# Editing a minibinder against holo-[acyl-carrier-protein] synthase

The target was bacterial holo-[acyl-carrier-protein] synthase, which attaches a phosphopantetheine arm to acyl carrier protein. The site was a mostly helical surface, with a hydrophobic patch bordered by charged residues.

Target sequence: MIIGIGVDVCDISRWEAAVQRHPGMVRKMLTHTEAVMPARSQAARFAAKEALYKALGGGEGLSWQDCEVVTDGEAVRFELRGSLARRAEELGVRRVHLSLTHDAGVAVAMVVCEG

Starting 75-residue binder: DDDAELEAALARLRELEREGRFPVSVDEMVREGRRARRKGPRPARRFARRARRRFRDSDLFLDVLPVLIFLLDDD

Co-folded model of the target and the binder:
Amino acid sequence: MIIGIGVDVCDISRWEAAVQRHPGMVRKMLTHTEAVMPARSQAARFAAKEALYKALGGGEGLSWQDCEVVTDGEAVRFELRGSLARRAEELGVRRVHLSLTHDAGVAVAMVVCEG
Amino acid sequence: DDDAELEAALARLRELEREGRFPVSVDEMVREGRRARRKGPRPARRFARRARRRFRDSDLFLDVLPVLIFLLDDD
Repeated sequence: MIIGIGVDVCDISRWEAAVQRHPGMVRKMLTHTEAVMPARSQAARFAAKEALYKALGGGEGLSWQDCEVVTDGEAVRFELRGSLARRAEELGVRRVHLSLTHDAGVAVAMVVCEG
Repeated sequence: DDDAELEAALARLRELEREGRFPVSVDEMVREGRRARRKGPRPARRFARRARRRFRDSDLFLDVLPVLIFLLDDD
């Protein structure tokens, strides 16, 4: 059963400009592993976390550090922890599906939360 | 640090406001945010949620987000 779907798009150049303007934003929004990635990969991770927020119903703000996008070969998935993992469980989420891409100067993420 | 990040974020929003590219008064938004923070965590989260809803589908979101992060964050 699908509990929620989210999609988000992040302009990579706008992401880069925002990071240059506000370097502390990266520290707050991305895990250490995510923060050392190239700008296009960071933008994809930001879009992924925004898409997850939408898929979970957009309630209280998500803890940015409670989710990490991890790679496994060519695939990506979320690792959820802490209060975010508890939030997902309370909503009946059993699986979180994630797909990322970037092309034409944008990063796109799609998230499906399945119960 | 967080104070310097907040000042830079506000300077950016005020620049956009002077250019007619920001839909609300920056000073009013900051005043509302500070008031919400003083009232406690729940009012602060409510303010942040309203701001995210207003801006999340606009090209201003990445300019507003640092304000939400650094204005409302405890430190």

The binder's fourth helix lay across the patch, which included target M25, M29 and F46, while its first and third helices reached the border. All structures were predicted, and binding outcomes were computed from them rather than measured. Each variant was built from the best design so far, called the reference, and compared with it.

## 1. R12Q and D63S

Binder R12 rested against the like-charged target R21, with which binder D63 formed a salt bridge. Together, the edits were expected to lower affinity. Q12 still touched R21, but S63 had no steady partner. Losing the bridge probably cost more than easing the repulsion gained.

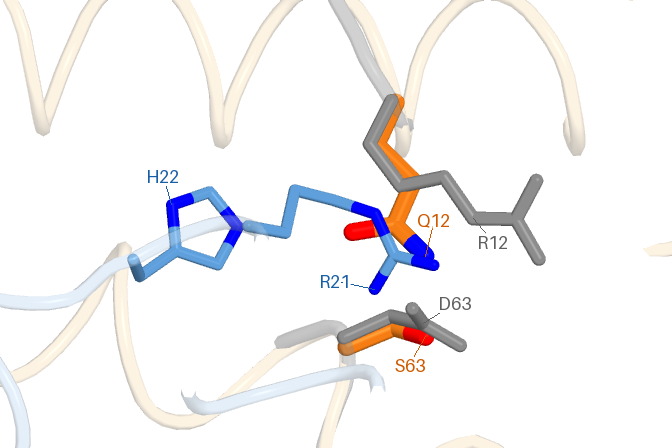
R12Q and D63S near target R21 and H22, with old side chains gray, new ones orange and target residues blue. Only one of the repeated predictions is pictured each time, with dashes for its possible hydrogen bonds; the text follows the consensus of the predictions, so the two can differ.

## 2. A8G and R52Y

Binder A8 grazed target R21 and H22, while R52 bridged to target E50 and lay against Y53. The pair appeared detrimental to predicted binding. G8 only brushed H22, and Y52 met target G61, leaving binder R56 to pair with E50. Either the lost arginine or a helix-loosening glycine could have been responsible.

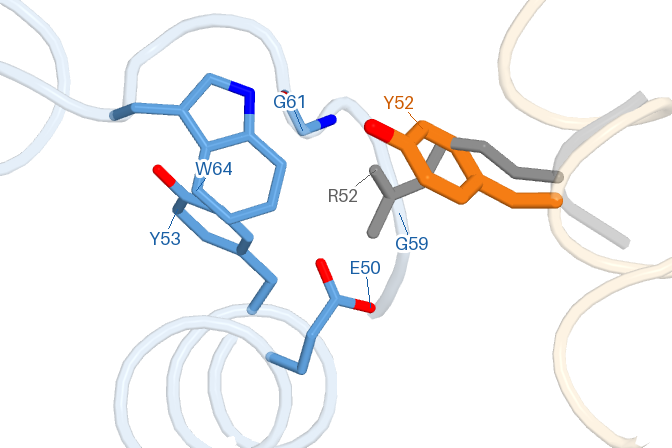
R52Y near target E50, Y53, G59, G61 and W64.

## 3. R56Y and P66Q

Binder R56 skimmed target Y53, and P66 sat against target H22 and M25. When both edits entered the reference, modelled binding was greatly weakened. Y56 hydrogen-bonded to target D8, K54 and the V7 backbone, and Q66 kept proline's partners, but binder F70 lost M25. The longer glutamine may have crowded the patch, though neither edit was tested alone.

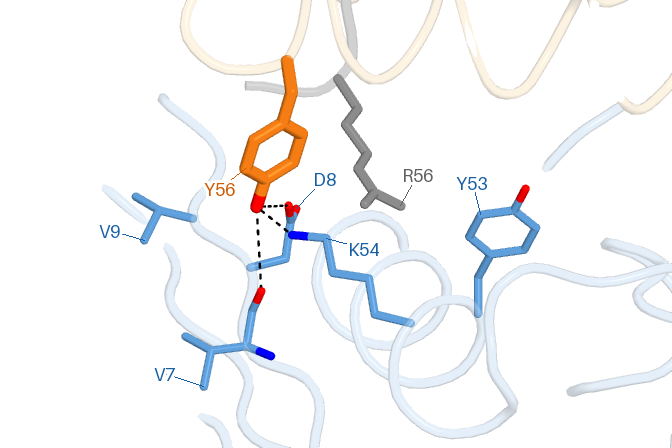
R56Y near target V7, D8, Y53 and K54.

## 4. A8S and F70K

Binder A8 lightly touched target R21 and H22, whereas F70 covered target G24, M25 and K28. Predicted binding went down. S8 grazed H22, and K70 found no lasting contact. Replacing an aromatic ring with a positive charge beside target K28 seemed the likelier cause.

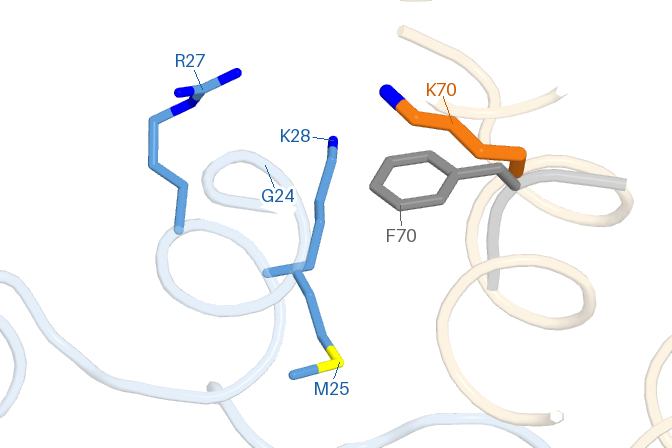
F70K near target G24, M25, R27 and K28.

## 5. F61E

Binder F61 leaned on target F46 and E50. With glutamate there, the variant was predicted to roughly match the reference, and it was not kept. E61 sat near the like charges of target D8 and E50. New salt bridges, from binder R56 to target E50 and binder D57 to target K54, may have compensated.

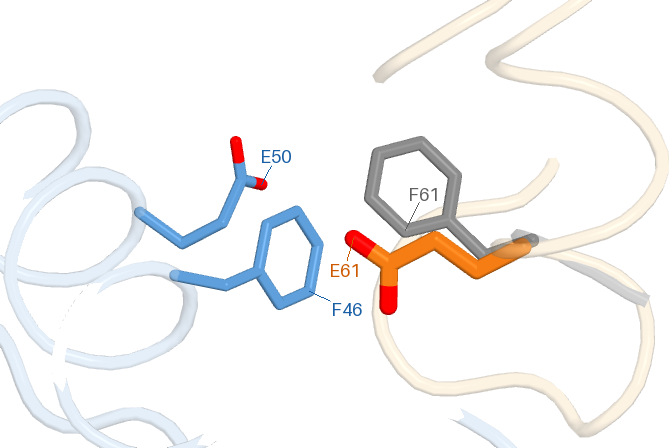
F61E near target F46 and E50.

## 6. R12N and L65Q

Binder R12 touched target R21, and L65 nestled against target M29 and F46. With these edits, computed affinity fell. N12 still reached R21, but Q65 made only glancing contacts. A polar amide probably suited the oily patch poorly, although its effect was not isolated.

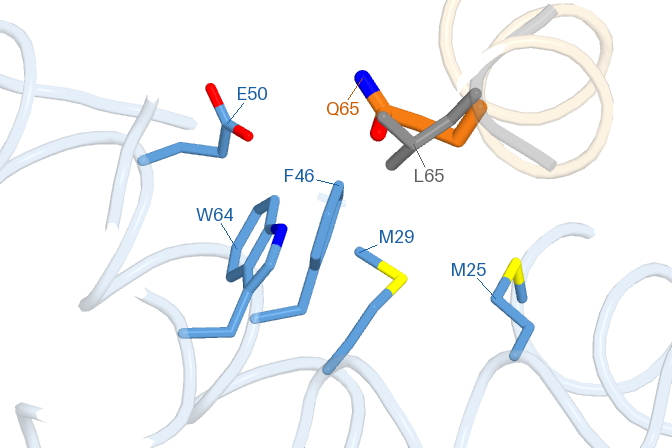
L65Q near target M25, M29, F46, E50 and W64.

## 7. L65W

Binder L65, in contact with target M29 and F46, became tryptophan. The edit was expected to lower affinity sharply. W65 kept both partners and added target W64, but binder L62 lost target A18 and binder F70 lost target M25. The bulky ring may have kept the rest of the helix from seating.

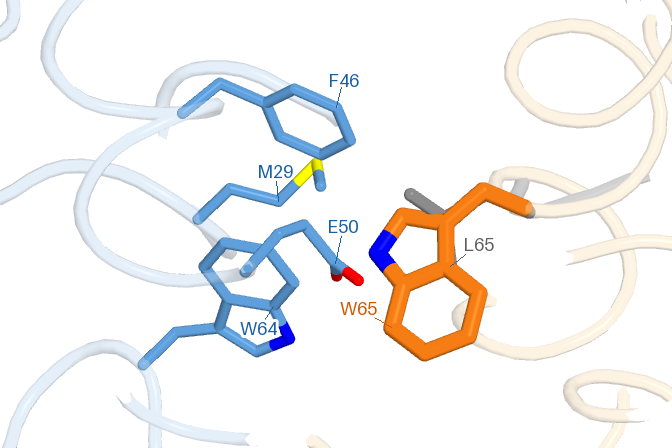
L65W near target M29, F46, E50 and W64.

## 8. R42A

Binder R42, in the third helix, had no steady contact with the target. Its replacement appeared inconsequential for predicted binding, and the reference stood. A42 made no contact either, suggesting that this position lay outside the interface.

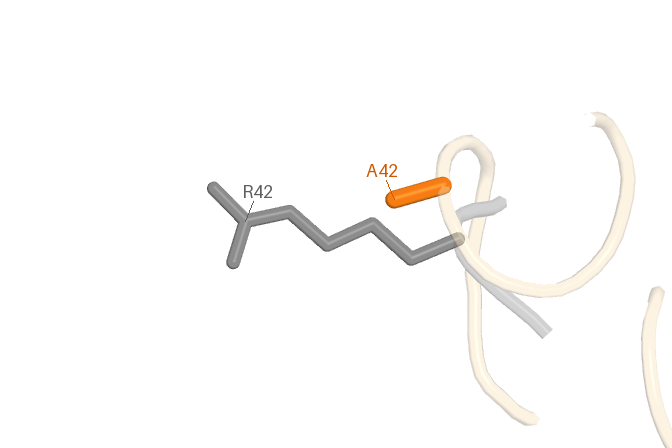
R42A, with no target residue close enough to draw.

## 9. L62I

Binder L62 fitted among target R14, W15, A18 and F46. When isoleucine was introduced, modelled binding was weakened. I62 lost R14, although binder D57 and D59 gained bridges to target K54 and R14, respectively. Isoleucine branches closer to the backbone than leucine, so shape probably mattered as well as hydrophobicity.

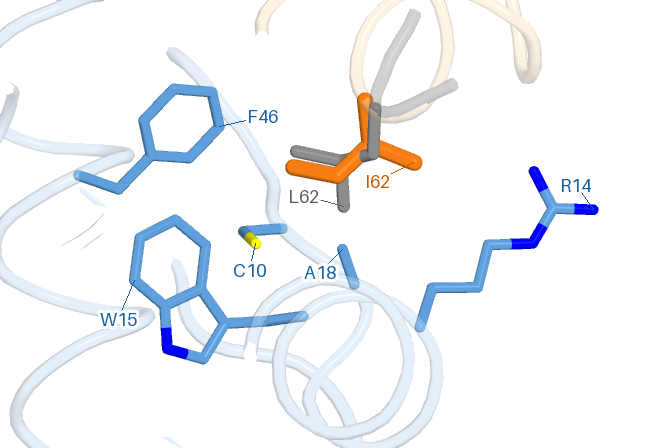
L62I near target R14, W15, A18 and F46.

## 10. M29F and F61Y

The binder's own M29, in its second helix, had no steady target partner, while F61 lay against target F46 and E50. Predicted binding went up, and both edits passed into the reference. F29 stayed out of contact, whereas Y61 kept the ring's packing and hydrogen-bonded to E50. The added hydroxyl was a plausible explanation, but a contribution from F29 could not be excluded.

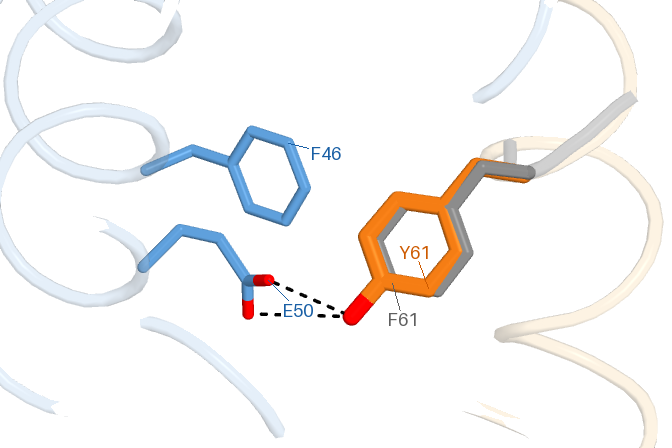
F61Y near target F46 and E50.

## 11. E5D and L72F

Binder E5 touched target H22 and hydrogen-bonded to the G24 backbone, while loop residue L72 had no regular partner. The variant was predicted to bind about as well as the reference and was set aside. F72 remained unengaged, and D5 took over binder D2's salt bridge to target R27, perhaps an even trade.

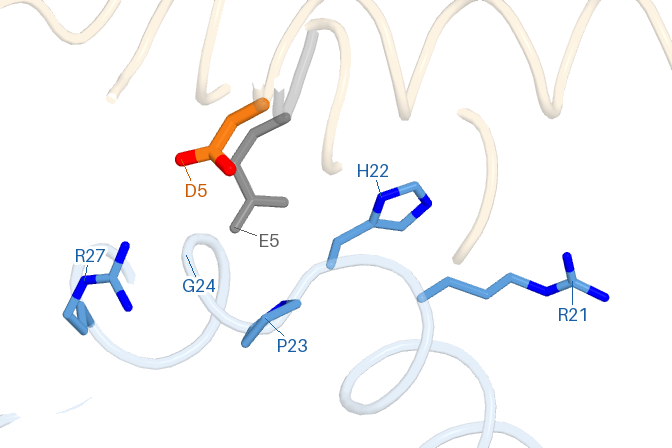
E5D near target H22, G24 and R27.

## 12. Y61M and I69M

Binder Y61 engaged target F46 and E50, and I69 rested on target K28 and M29. With two methionines, computed affinity fell. M61 barely reached its partners and lost the hydrogen bond. M69 added target W64, while binder F70 lost target M25. The missing ring, the longer side chain at 69, or both may have hurt.

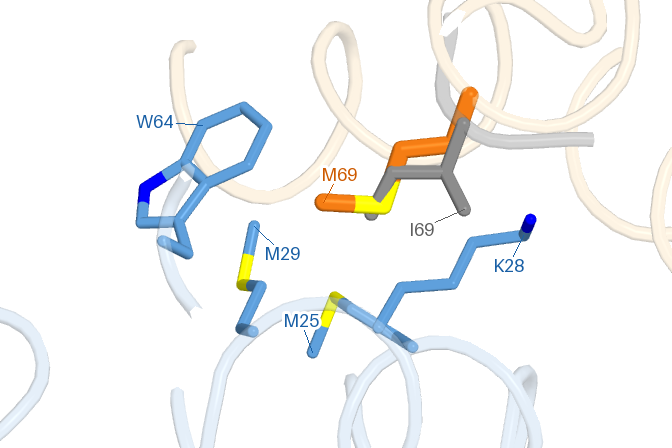
I69M near target M25, K28, M29 and W64.

## 13. I69W

Binder I69, lying on target K28 and M29, was next edited alone. Tryptophan was expected to lower affinity. W69 kept those partners and reached target W64, but binder F70 lost target M25 and binder D73 lost its bridge to K28. As at position 65, extra bulk seemed to disturb its neighbours.

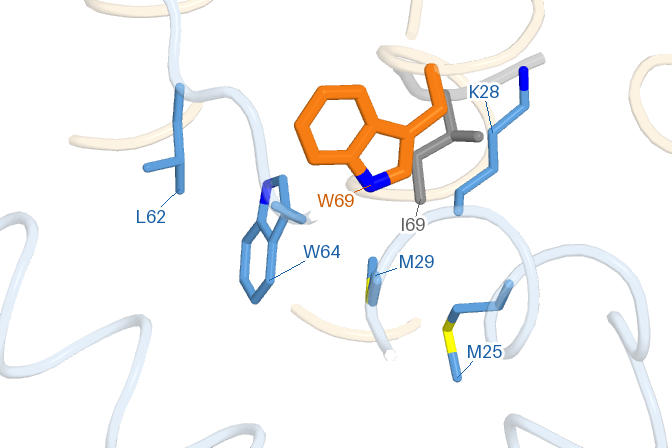
I69W near target M25, K28, M29 and W64.

## 14. D2G and E5F

Binder D2 paired with target R27 and K28, and E5 contacted target H22 and G24. The edits appeared to make little difference to predicted binding and were not retained. G2 lost both bridges, while F5 settled against target P23 and G24. That packing, with new contacts from binder R12 and D63 to H22, may have offset the loss.

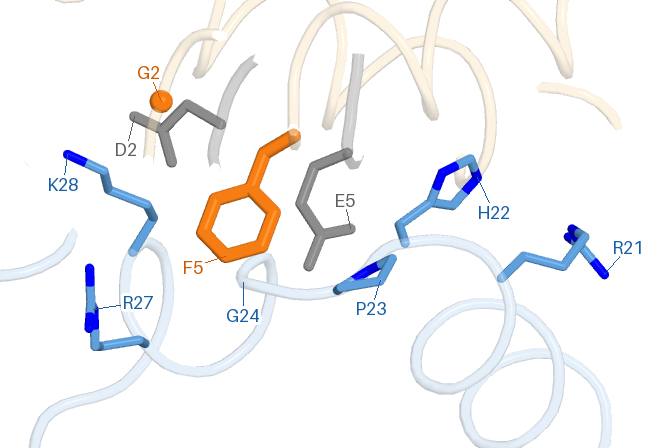
E5F and D2G near target P23, G24, R27 and K28.

## 15. E5W and D63R

Binder E5 met target H22 and G24, and D63 held the salt bridge to target R21. Against this variant, the reference was predicted to be by far the better binder. The variant could not be placed reliably on the target, so its contacts were unknown. Repulsion between R63 and target R21 was a reasonable suspect, though W5 may have contributed.

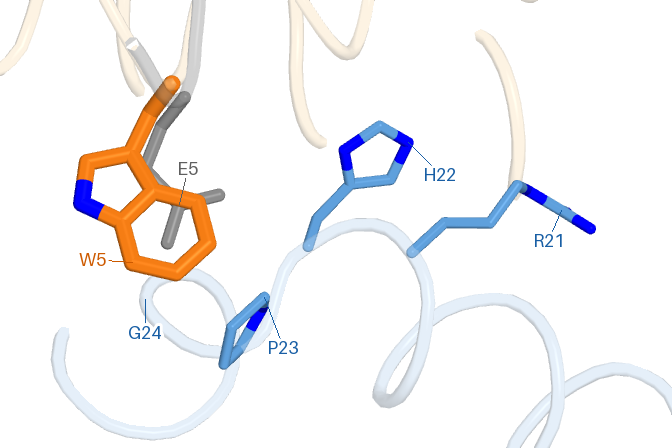
E5W, with the variant laid onto the reference's pose, near target R21, H22, P23 and G24.

## 16. P66A

Binder P66 sat within the fourth helix, against target H22 and M25. With alanine, predicted affinity rose, and the variant became the reference. A66 touched only H22, which binder R12 and D63 now also engaged, and binder E5 reached target P23. Proline lacks the backbone hydrogen that helices use for bonding, so alanine may have steadied the helix without adding bulk.

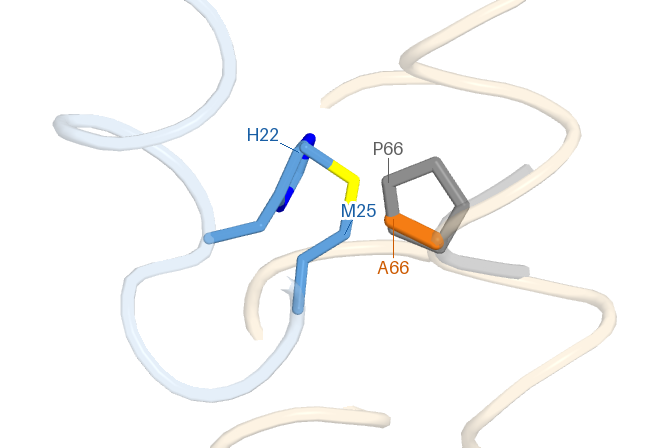
P66A near target H22 and M25.

## What this target wants from a binder

The best design was variant 16, carrying M29F, F61Y and P66A. It was predicted to bind better than the starting design, with a confidently modelled interface.

Final sequence: DDDAELEAALARLRELEREGRFPVSVDEFVREGRRARRKGPRPARRFARRARRRFRDSDLYLDVLAVLIFLLDDD

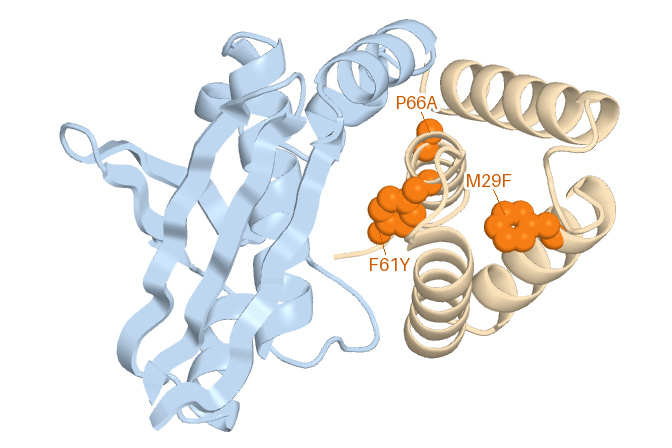
The final complex, with the target pale blue, the binder pale orange and side chains that differ from the start as orange spheres.

The predictions favored a closely fitted hydrophobic face on the binder's fourth helix: leucines at 62 and 65, a small alanine at 66, isoleucine at 69 and phenylalanine at 70. Tyrosine at 61 combined packing against target F46 with a hydrogen bond to target E50, although glutamate was tolerated in place of the original phenylalanine.

Around that face, the favored design paired opposite charges: binder D63 with target R21, binder R52 and R56 with target E50, and binder R45 with target E60. Binder positions 2, 5, 42 and 72 accepted some changes with little predicted effect.

The predictions disfavored tryptophan at 65 or 69 and isoleucine at 62. Paired edits also argued, less directly, against polar side chains at 65, 66 or 70, and against giving up R52 or the negative charge at 63.